The target is a protein-tyrosine-phosphatase from Pseudohongiella. Its site combines a nonpolar patch with charged side chains, and a 65-residue minibinder lies across it, chiefly using its second helix. Both the complexes and the binding outcomes here are computed, not measured.

Target sequence: MSPYKNILVVCQGNICRSPVAEAMLRRAMPDKQIQSAGLQAMVGHGADPTAAEIASAAGLDLSAHKARQISNELVQWADLILMMSQNQRRMLAGQMPEALGKSLLLGHWVRAQGTRANNGQDIPDPYKKSRDVFEHVHKMMDEAVQLWASKI

Starting binder: QPEFEFFYDFSDPRPLKVSRSDFVSAVREFERKNGLKLNMTDEDILEMAPPLYSAMLRRLREEQQ

Predicted complex (target, then binder):
Amino acid sequence: MSPYKNILVVCQGNICRSPVAEAMLRRAMPDKQIQSAGLQAMVGHGADPTAAEIASAAGLDLSAHKARQISNELVQWADLILMMSQNQRRMLAGQMPEALGKSLLLGHWVRAQGTRANNGQDIPDPYKKSRDVFEHVHKMMDEAVQLWASKI
Amino acid sequence: QPEFEFFYDFSDPRPLKVSRSDFVSAVREFERKNGLKLNMTDEDILEMAPPLYSAMLRRLREEQQ
């Protein structure tokens, strides 16, 4: 049994990125418990309509999603916290120091073409951007999730 | 009851020091004792050290209950 049972994935609003990544993680690792939250969540809102449509086309149903604010209880529950960017990882650790030792990037294992960075990749925020940006972000998150599933 | 080797959260400025090789060895022992094989190189283990340490400790506490 992998030591990672409880995974929390976090983005800014909990509408464009982390609900999609949550669904992807749950599909890729059905034996684990997956939750998502936002650093400044649009509490009670469903997933972004563009994110949800692209996710639906990929077989992921986000219709039950309701955005929620990250909490100390969620951080304590998590074995691993997956952040979208290094900046957001630092912000969470500043708010909830317990998260520092549990947080890594969702894109930690992703390597850009022609880069040797060991830092992984930030997942850009598609909010209020074109559908092409949402599709790019969806592909980045899917790659990141598959790599995590191969490791844990 | 076998004693589990304790580990540090590498983000804690005051922990007891654990060498990189000792941490990797402890993770490999955890794998053997639990009949699992993480798909992680030694470098992957070191990159994951803080969340891996915390998760392993939690699993050990659950097994003692």

The target's patch includes P3, Y4, L80, L104, W109 and W148, with charges at K5, D79, K102 and K151. Each round alters the baseline, the best design so far. Changed residues are always the binder's, and the partners they touch are the target's.

We begin with P50→G, in the second helix, where the proline rests against G101. Which way does predicted binding move? Nowhere much, so the baseline stays. Glycine only grazes G101, while binder F10 picks up E98. The proline's contact seems dispensable.

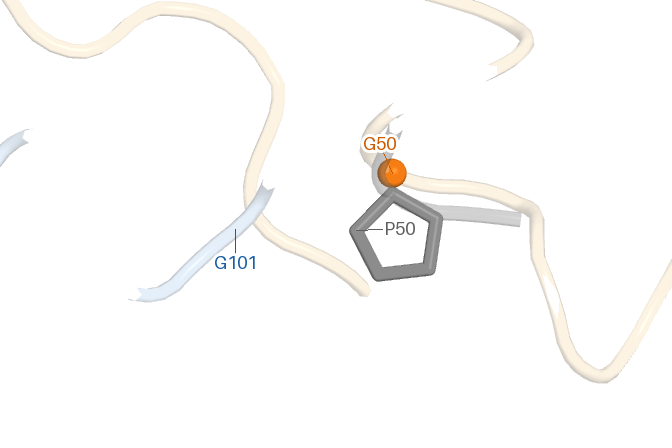
P50→G beside target G101, with the old side chain gray, the new one orange and target residues blue. Only one of the repeated predictions is pictured each time, with dashes for its possible hydrogen bonds; the text counts only contacts that most of the models share.

Now take L36→I with M48→Y. The loop leucine touches M1 and S2, and the helical methionine nestles among Y4, L104, W109 and W148. Is the forecast a gain, a loss or a wash? A large loss, with no reliable placement of the binder. A rigid ring may not fit where flexible methionine does, but either change could be responsible.

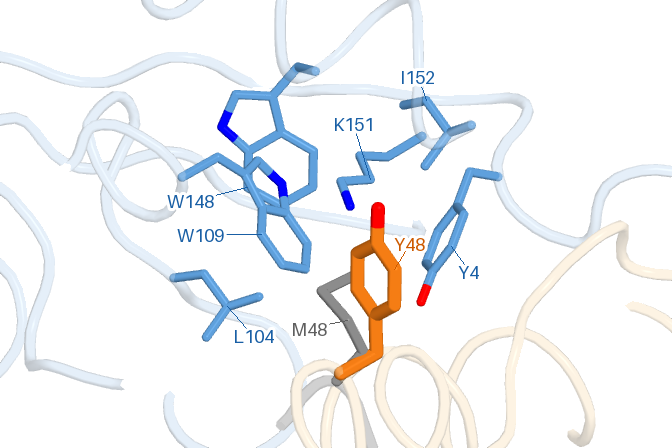
M48→Y among target Y4, L104, W109 and W148.

D44→A and A55→H both lie in the second helix. D44 leans on W109 and forms a salt bridge with K151, while A55 meets P3, Y4 and D79. What happens to predicted affinity? It falls sharply, and the model finds no convincing complex. Alanine cannot make the bridge, and histidine may be awkward against Y4, though we cannot separate the effects.

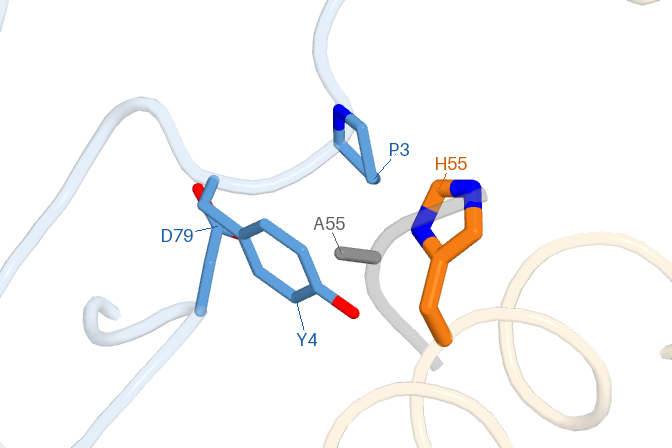
A55→H near target P3, Y4 and D79.

Consider L36→F alone, replacing the leucine against M1 and S2. Where does modelled binding go? Upward, and F36 joins the baseline. The ring keeps both partners and reaches P3, while binder L38 and N39 settle against Y4 and K151. Broader nonpolar coverage of the target's N-terminus probably helps.

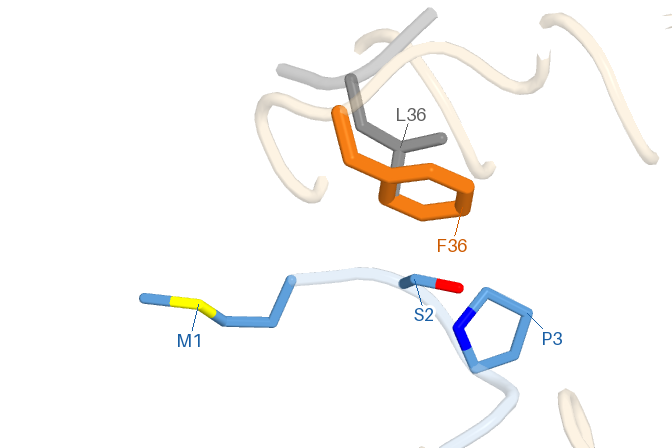
L36→F beside target M1, S2 and P3.

Next is R59→Y. This helical arginine hydrogen-bonds to P3's backbone, lies against P3 and the like-charged K5, and pairs with D79. Should we expect gain, loss or neither? A predicted loss. Tyrosine retains only the P3 packing, and binder E62 loses its bridge to K5. The ring apparently cannot replace those polar links.

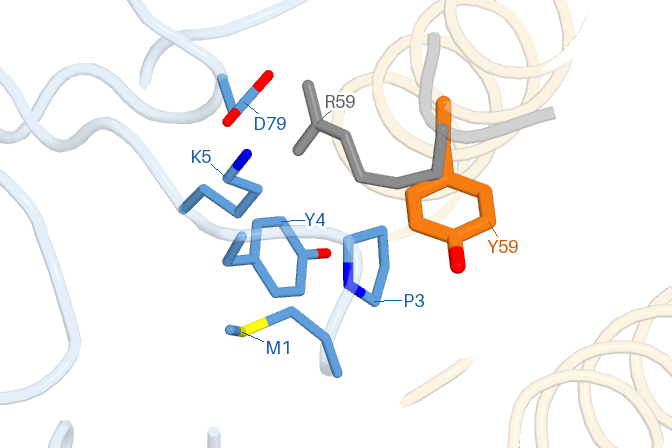
R59→Y near target P3, K5 and D79.

Try D44→K with E47→A, replacing the aspartate that contacts W109 and K151 and the helical glutamate that hydrogen-bonds to H108. How does computed affinity respond? It drops steeply, leaving no trustworthy bound arrangement. Lysine facing K151 plausibly turns attraction into repulsion, although losing E47 may also matter.

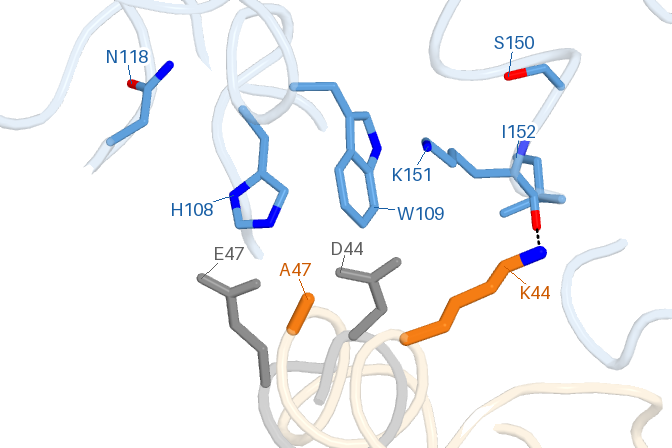
D44→K and E47→A near target H108, W109 and K151.

Now pair N39→Y with D44→M. The loop asparagine touches K151 and hydrogen-bonds to the backbones of S150 and K151, and D44 holds W109 and K151. Which direction does the prediction take? Far downward, without a dependable complex. Both changes threaten the polar hold around K151, so neither can be blamed alone.

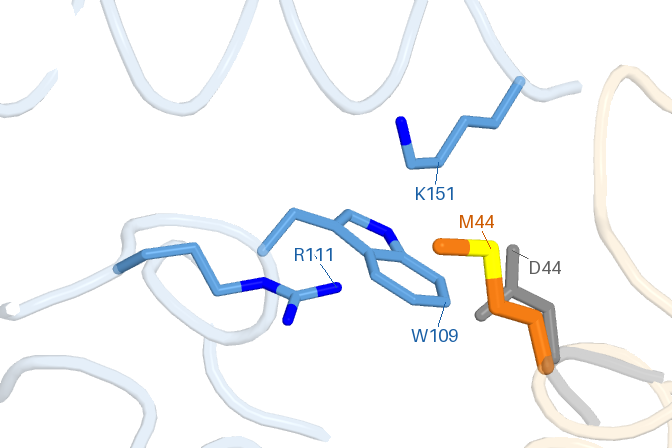
D44→M near target W109, R111 and K151.

R59→E with E62→R swaps charges along the helix. R59 engages P3, K5 and D79, and E62 bridges to K5. Gain, loss or wash in the model? Loss. E59 pairs with K5 but gives up D79 and P3, while R62 puts a positive charge near K5. The original arrangement seems to match the target's charges better.

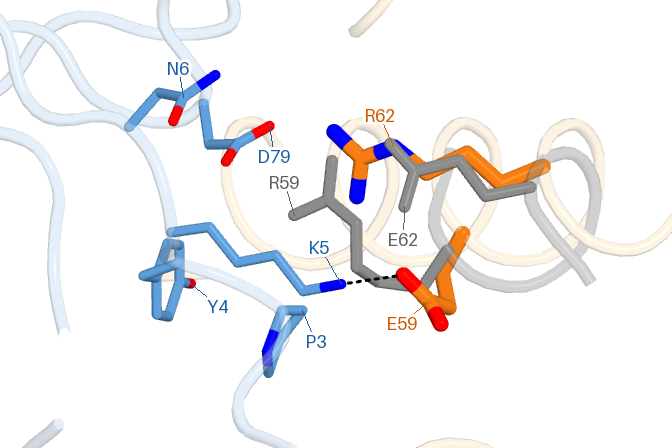
R59→E and E62→R near target P3, K5 and D79.

What does A55→I, at the alanine touching P3, Y4 and D79, do to predicted affinity? It raises it, and I55 enters the baseline. Isoleucine keeps the same partners and probably fills the space between them more fully. Binder P51 gains a backbone hydrogen bond to Y4 and binder E47 a bridge to R111, although the loop around F36 sheds some contacts.

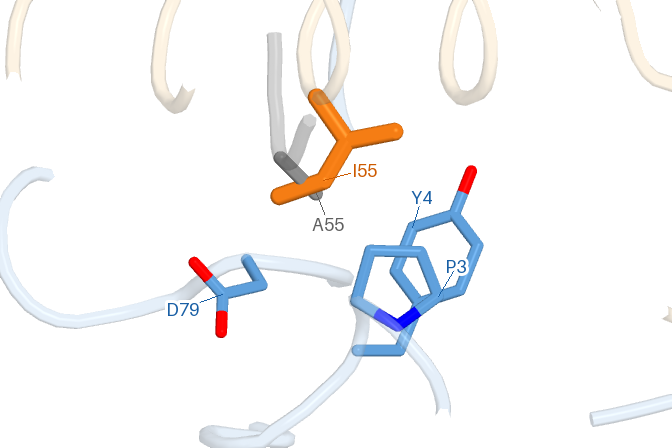
A55→I against target P3, Y4 and D79.

Take F7→E with P50→G. The loop phenylalanine only brushes L100, and the proline sits on G101. Which way does computed binding go? Up, and both are carried forward. E7 forms a salt bridge with R90 and lies against L100, while G50 hardly reaches G101. Since P50→G alone made little difference on an earlier baseline, the new charge pair is the likelier cause.

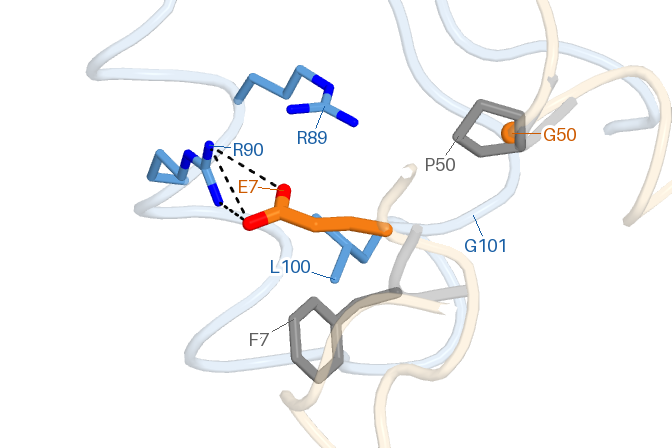
F7→E and P50→G near target R90, L100 and G101.

K37→T replaces a loop lysine with no lasting partner. Does the model see a gain, a loss or a wash? A wash, so K37 stays. Threonine finds no steady partner either, which probably explains the indifference.

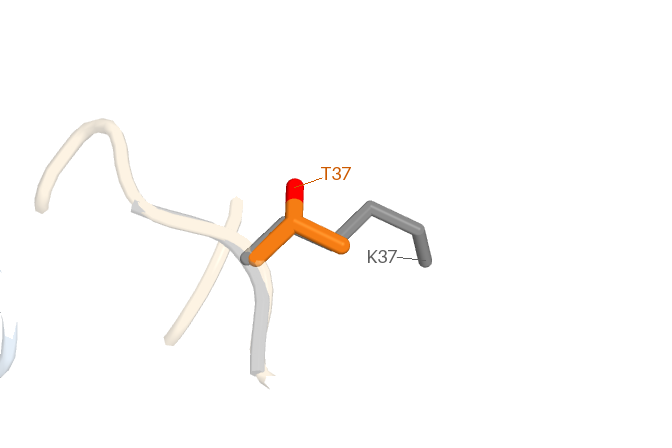
K37→T, with no target residue close enough to draw.

Here is D44→F alone, at the aspartate on W109 and K151. What becomes of predicted affinity? It falls a long way. Phenylalanine touches both partners but forms no salt bridge, and binder N39 loses its hydrogen bonds to S150 and K151. Packing apparently cannot substitute for charge here, which fits the earlier paired changes at this position.

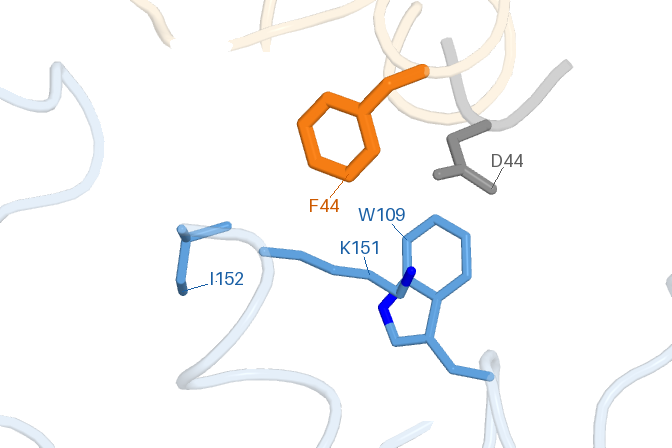
D44→F against target W109 and K151.

And where does modelled binding move with D44→E, which lengthens that same partner of W109 and K151? It stays about level, and the baseline keeps D44. Glutamate preserves both packing and bridge, suggesting that negative charge matters more than exact length.

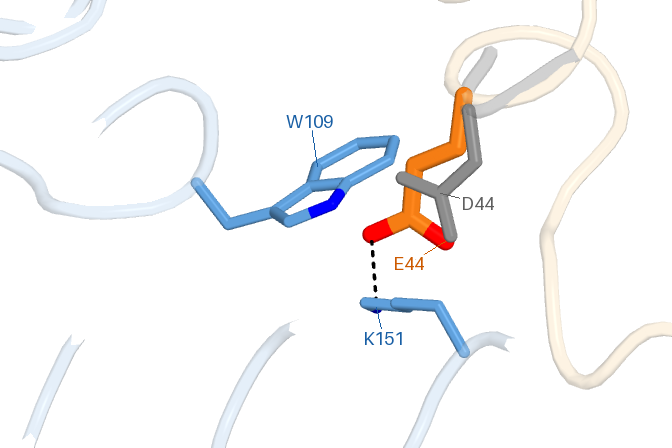
D44→E beside target W109 and K151.

L60→K changes a helical leucine that makes no steady contact. Is the prediction better, worse or even? About even, and leucine remains. Lysine also stays clear of the target, so its charge presumably has little to act on.

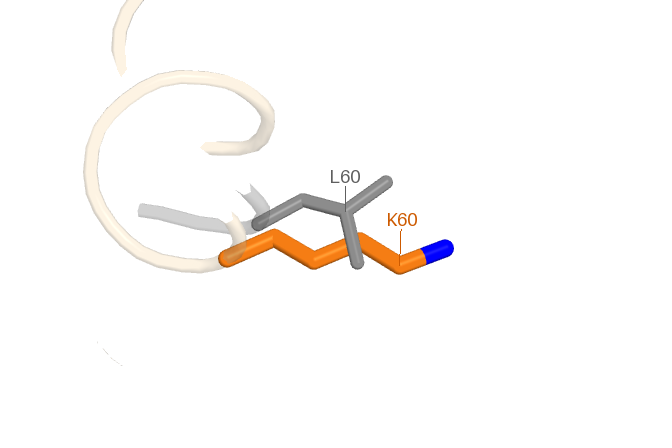
L60→K, with no target residue near enough to show.

Consider R58→K. This helical arginine bridges to D79, hydrogen-bonds to the backbones of Q76 and A78, and sits near the like-charged K102. How does expected affinity change? Not discernibly, so R58 stays. Lysine loses the backbone bonds but keeps the bridge, which may be the part that counts.

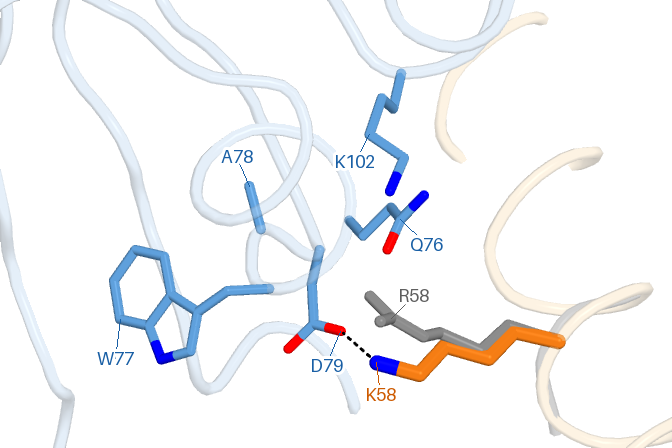
R58→K near target Q76, A78, D79 and K102.

F10→W enlarges a loop ring resting on P97 and L100. Which direction does predicted binding take? Neither, and we keep F10. Tryptophan adds R90 and A93 to those partners, so the contacts alone do not explain the flat result.

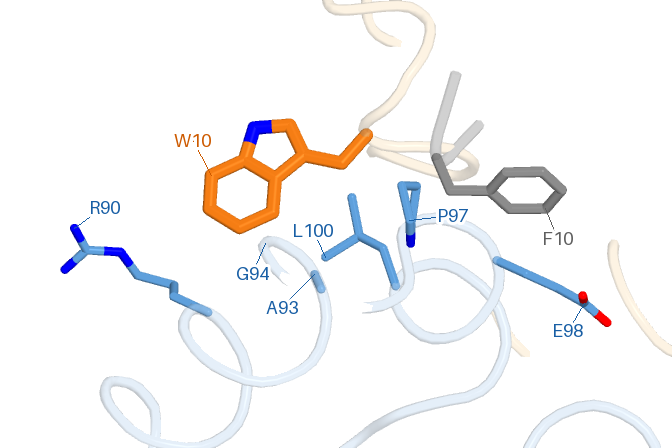
F10→W near target R90, A93, P97 and L100.

Now combine M40→L with S54→Y. The loop methionine lies on K151, and the helical serine scarcely reaches G101 and K102. Gain, loss or wash, as computed? Gain, and both join the baseline. L40 stays on K151, while Y54 lies along K102 and hydrogen-bonds to it. Binder M48 also reaches I152, though some contacts elsewhere lapse. Tyrosine suits lysine's greasy stem and polar tip, but neither change is tested alone.

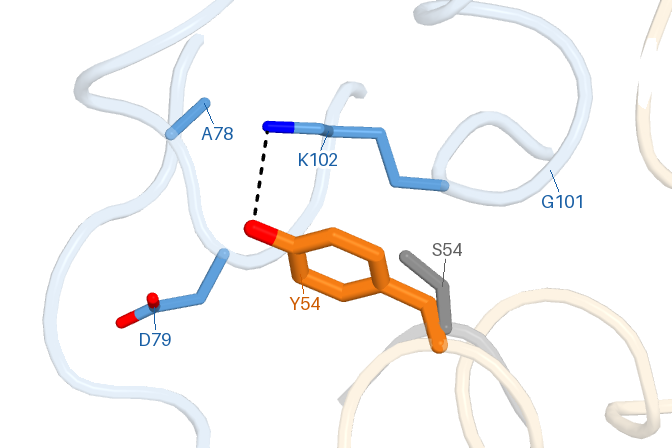
S54→Y near target D79, G101 and K102.

Take D9→H with F36→W, both in loops. D9 skims P97 and L100, and F36 covers M1 and P3. What is the effect on predicted affinity? Nothing clear, so neither is kept. H9 rests on P97, and W36 holds P3 but not M1. Binder K37 gains a backbone hydrogen bond to M1 as binder Y8 loses one to G101, so gains and losses may cancel.

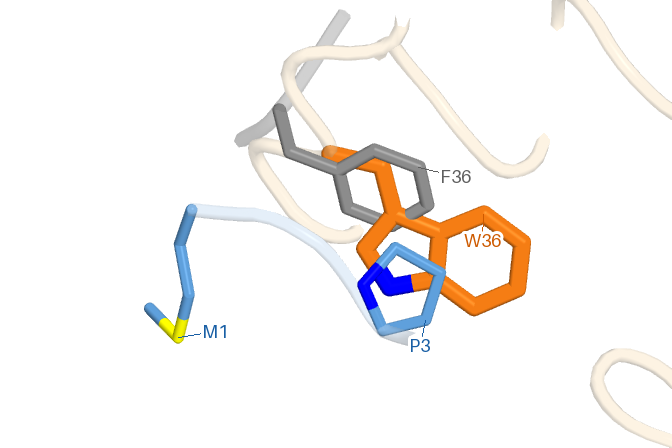
F36→W beside target M1 and P3.

The best design carries F7→E, L36→F, M40→L, P50→G, A55→I and S54→Y. It is predicted to bind far better than the start, with a confidently modelled interface.

Final binder: QPEFEFEYDFSDPRPLKVSRSDFVSAVREFERKNGFKLNLTDEDILEMAGPLYYIMLRRLREEQQ

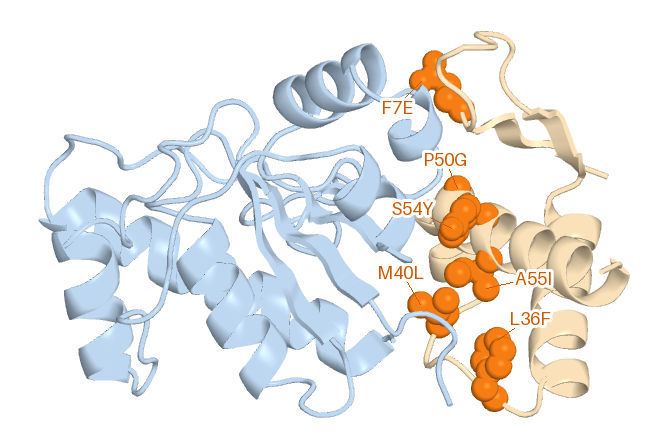
The final complex, with the target pale blue, the binder pale orange and side chains that differ from the start as orange spheres.

So what does this target want? The predictions favor nonpolar coverage of its P3 and Y4 region, with an aromatic ring at binder position 36 and isoleucine at 55. Binder M48 sits centrally among target Y4, L104, W109 and W148, with P51 packed nearby, while binder F10 covers target P97 and L100.

Around that core, they favor an acid at binder position 44 facing target K151, arginine or lysine at 58 facing D79, and arginine retained at 59. Binder Y54 against target K102 looks useful, as does binder E7, although both arrive in paired changes and E7's bridge to R90 is not evident in the final model.

Above all, the predictions argue against removing the negative charge at 44, and also against swapping the charges at 59 and 62. Tyrosine at 39 or 48 and histidine at 55 deserve caution, though each fares poorly only alongside another change. The substitutions at 37 and 60, and a larger ring at 10, bring no predicted benefit.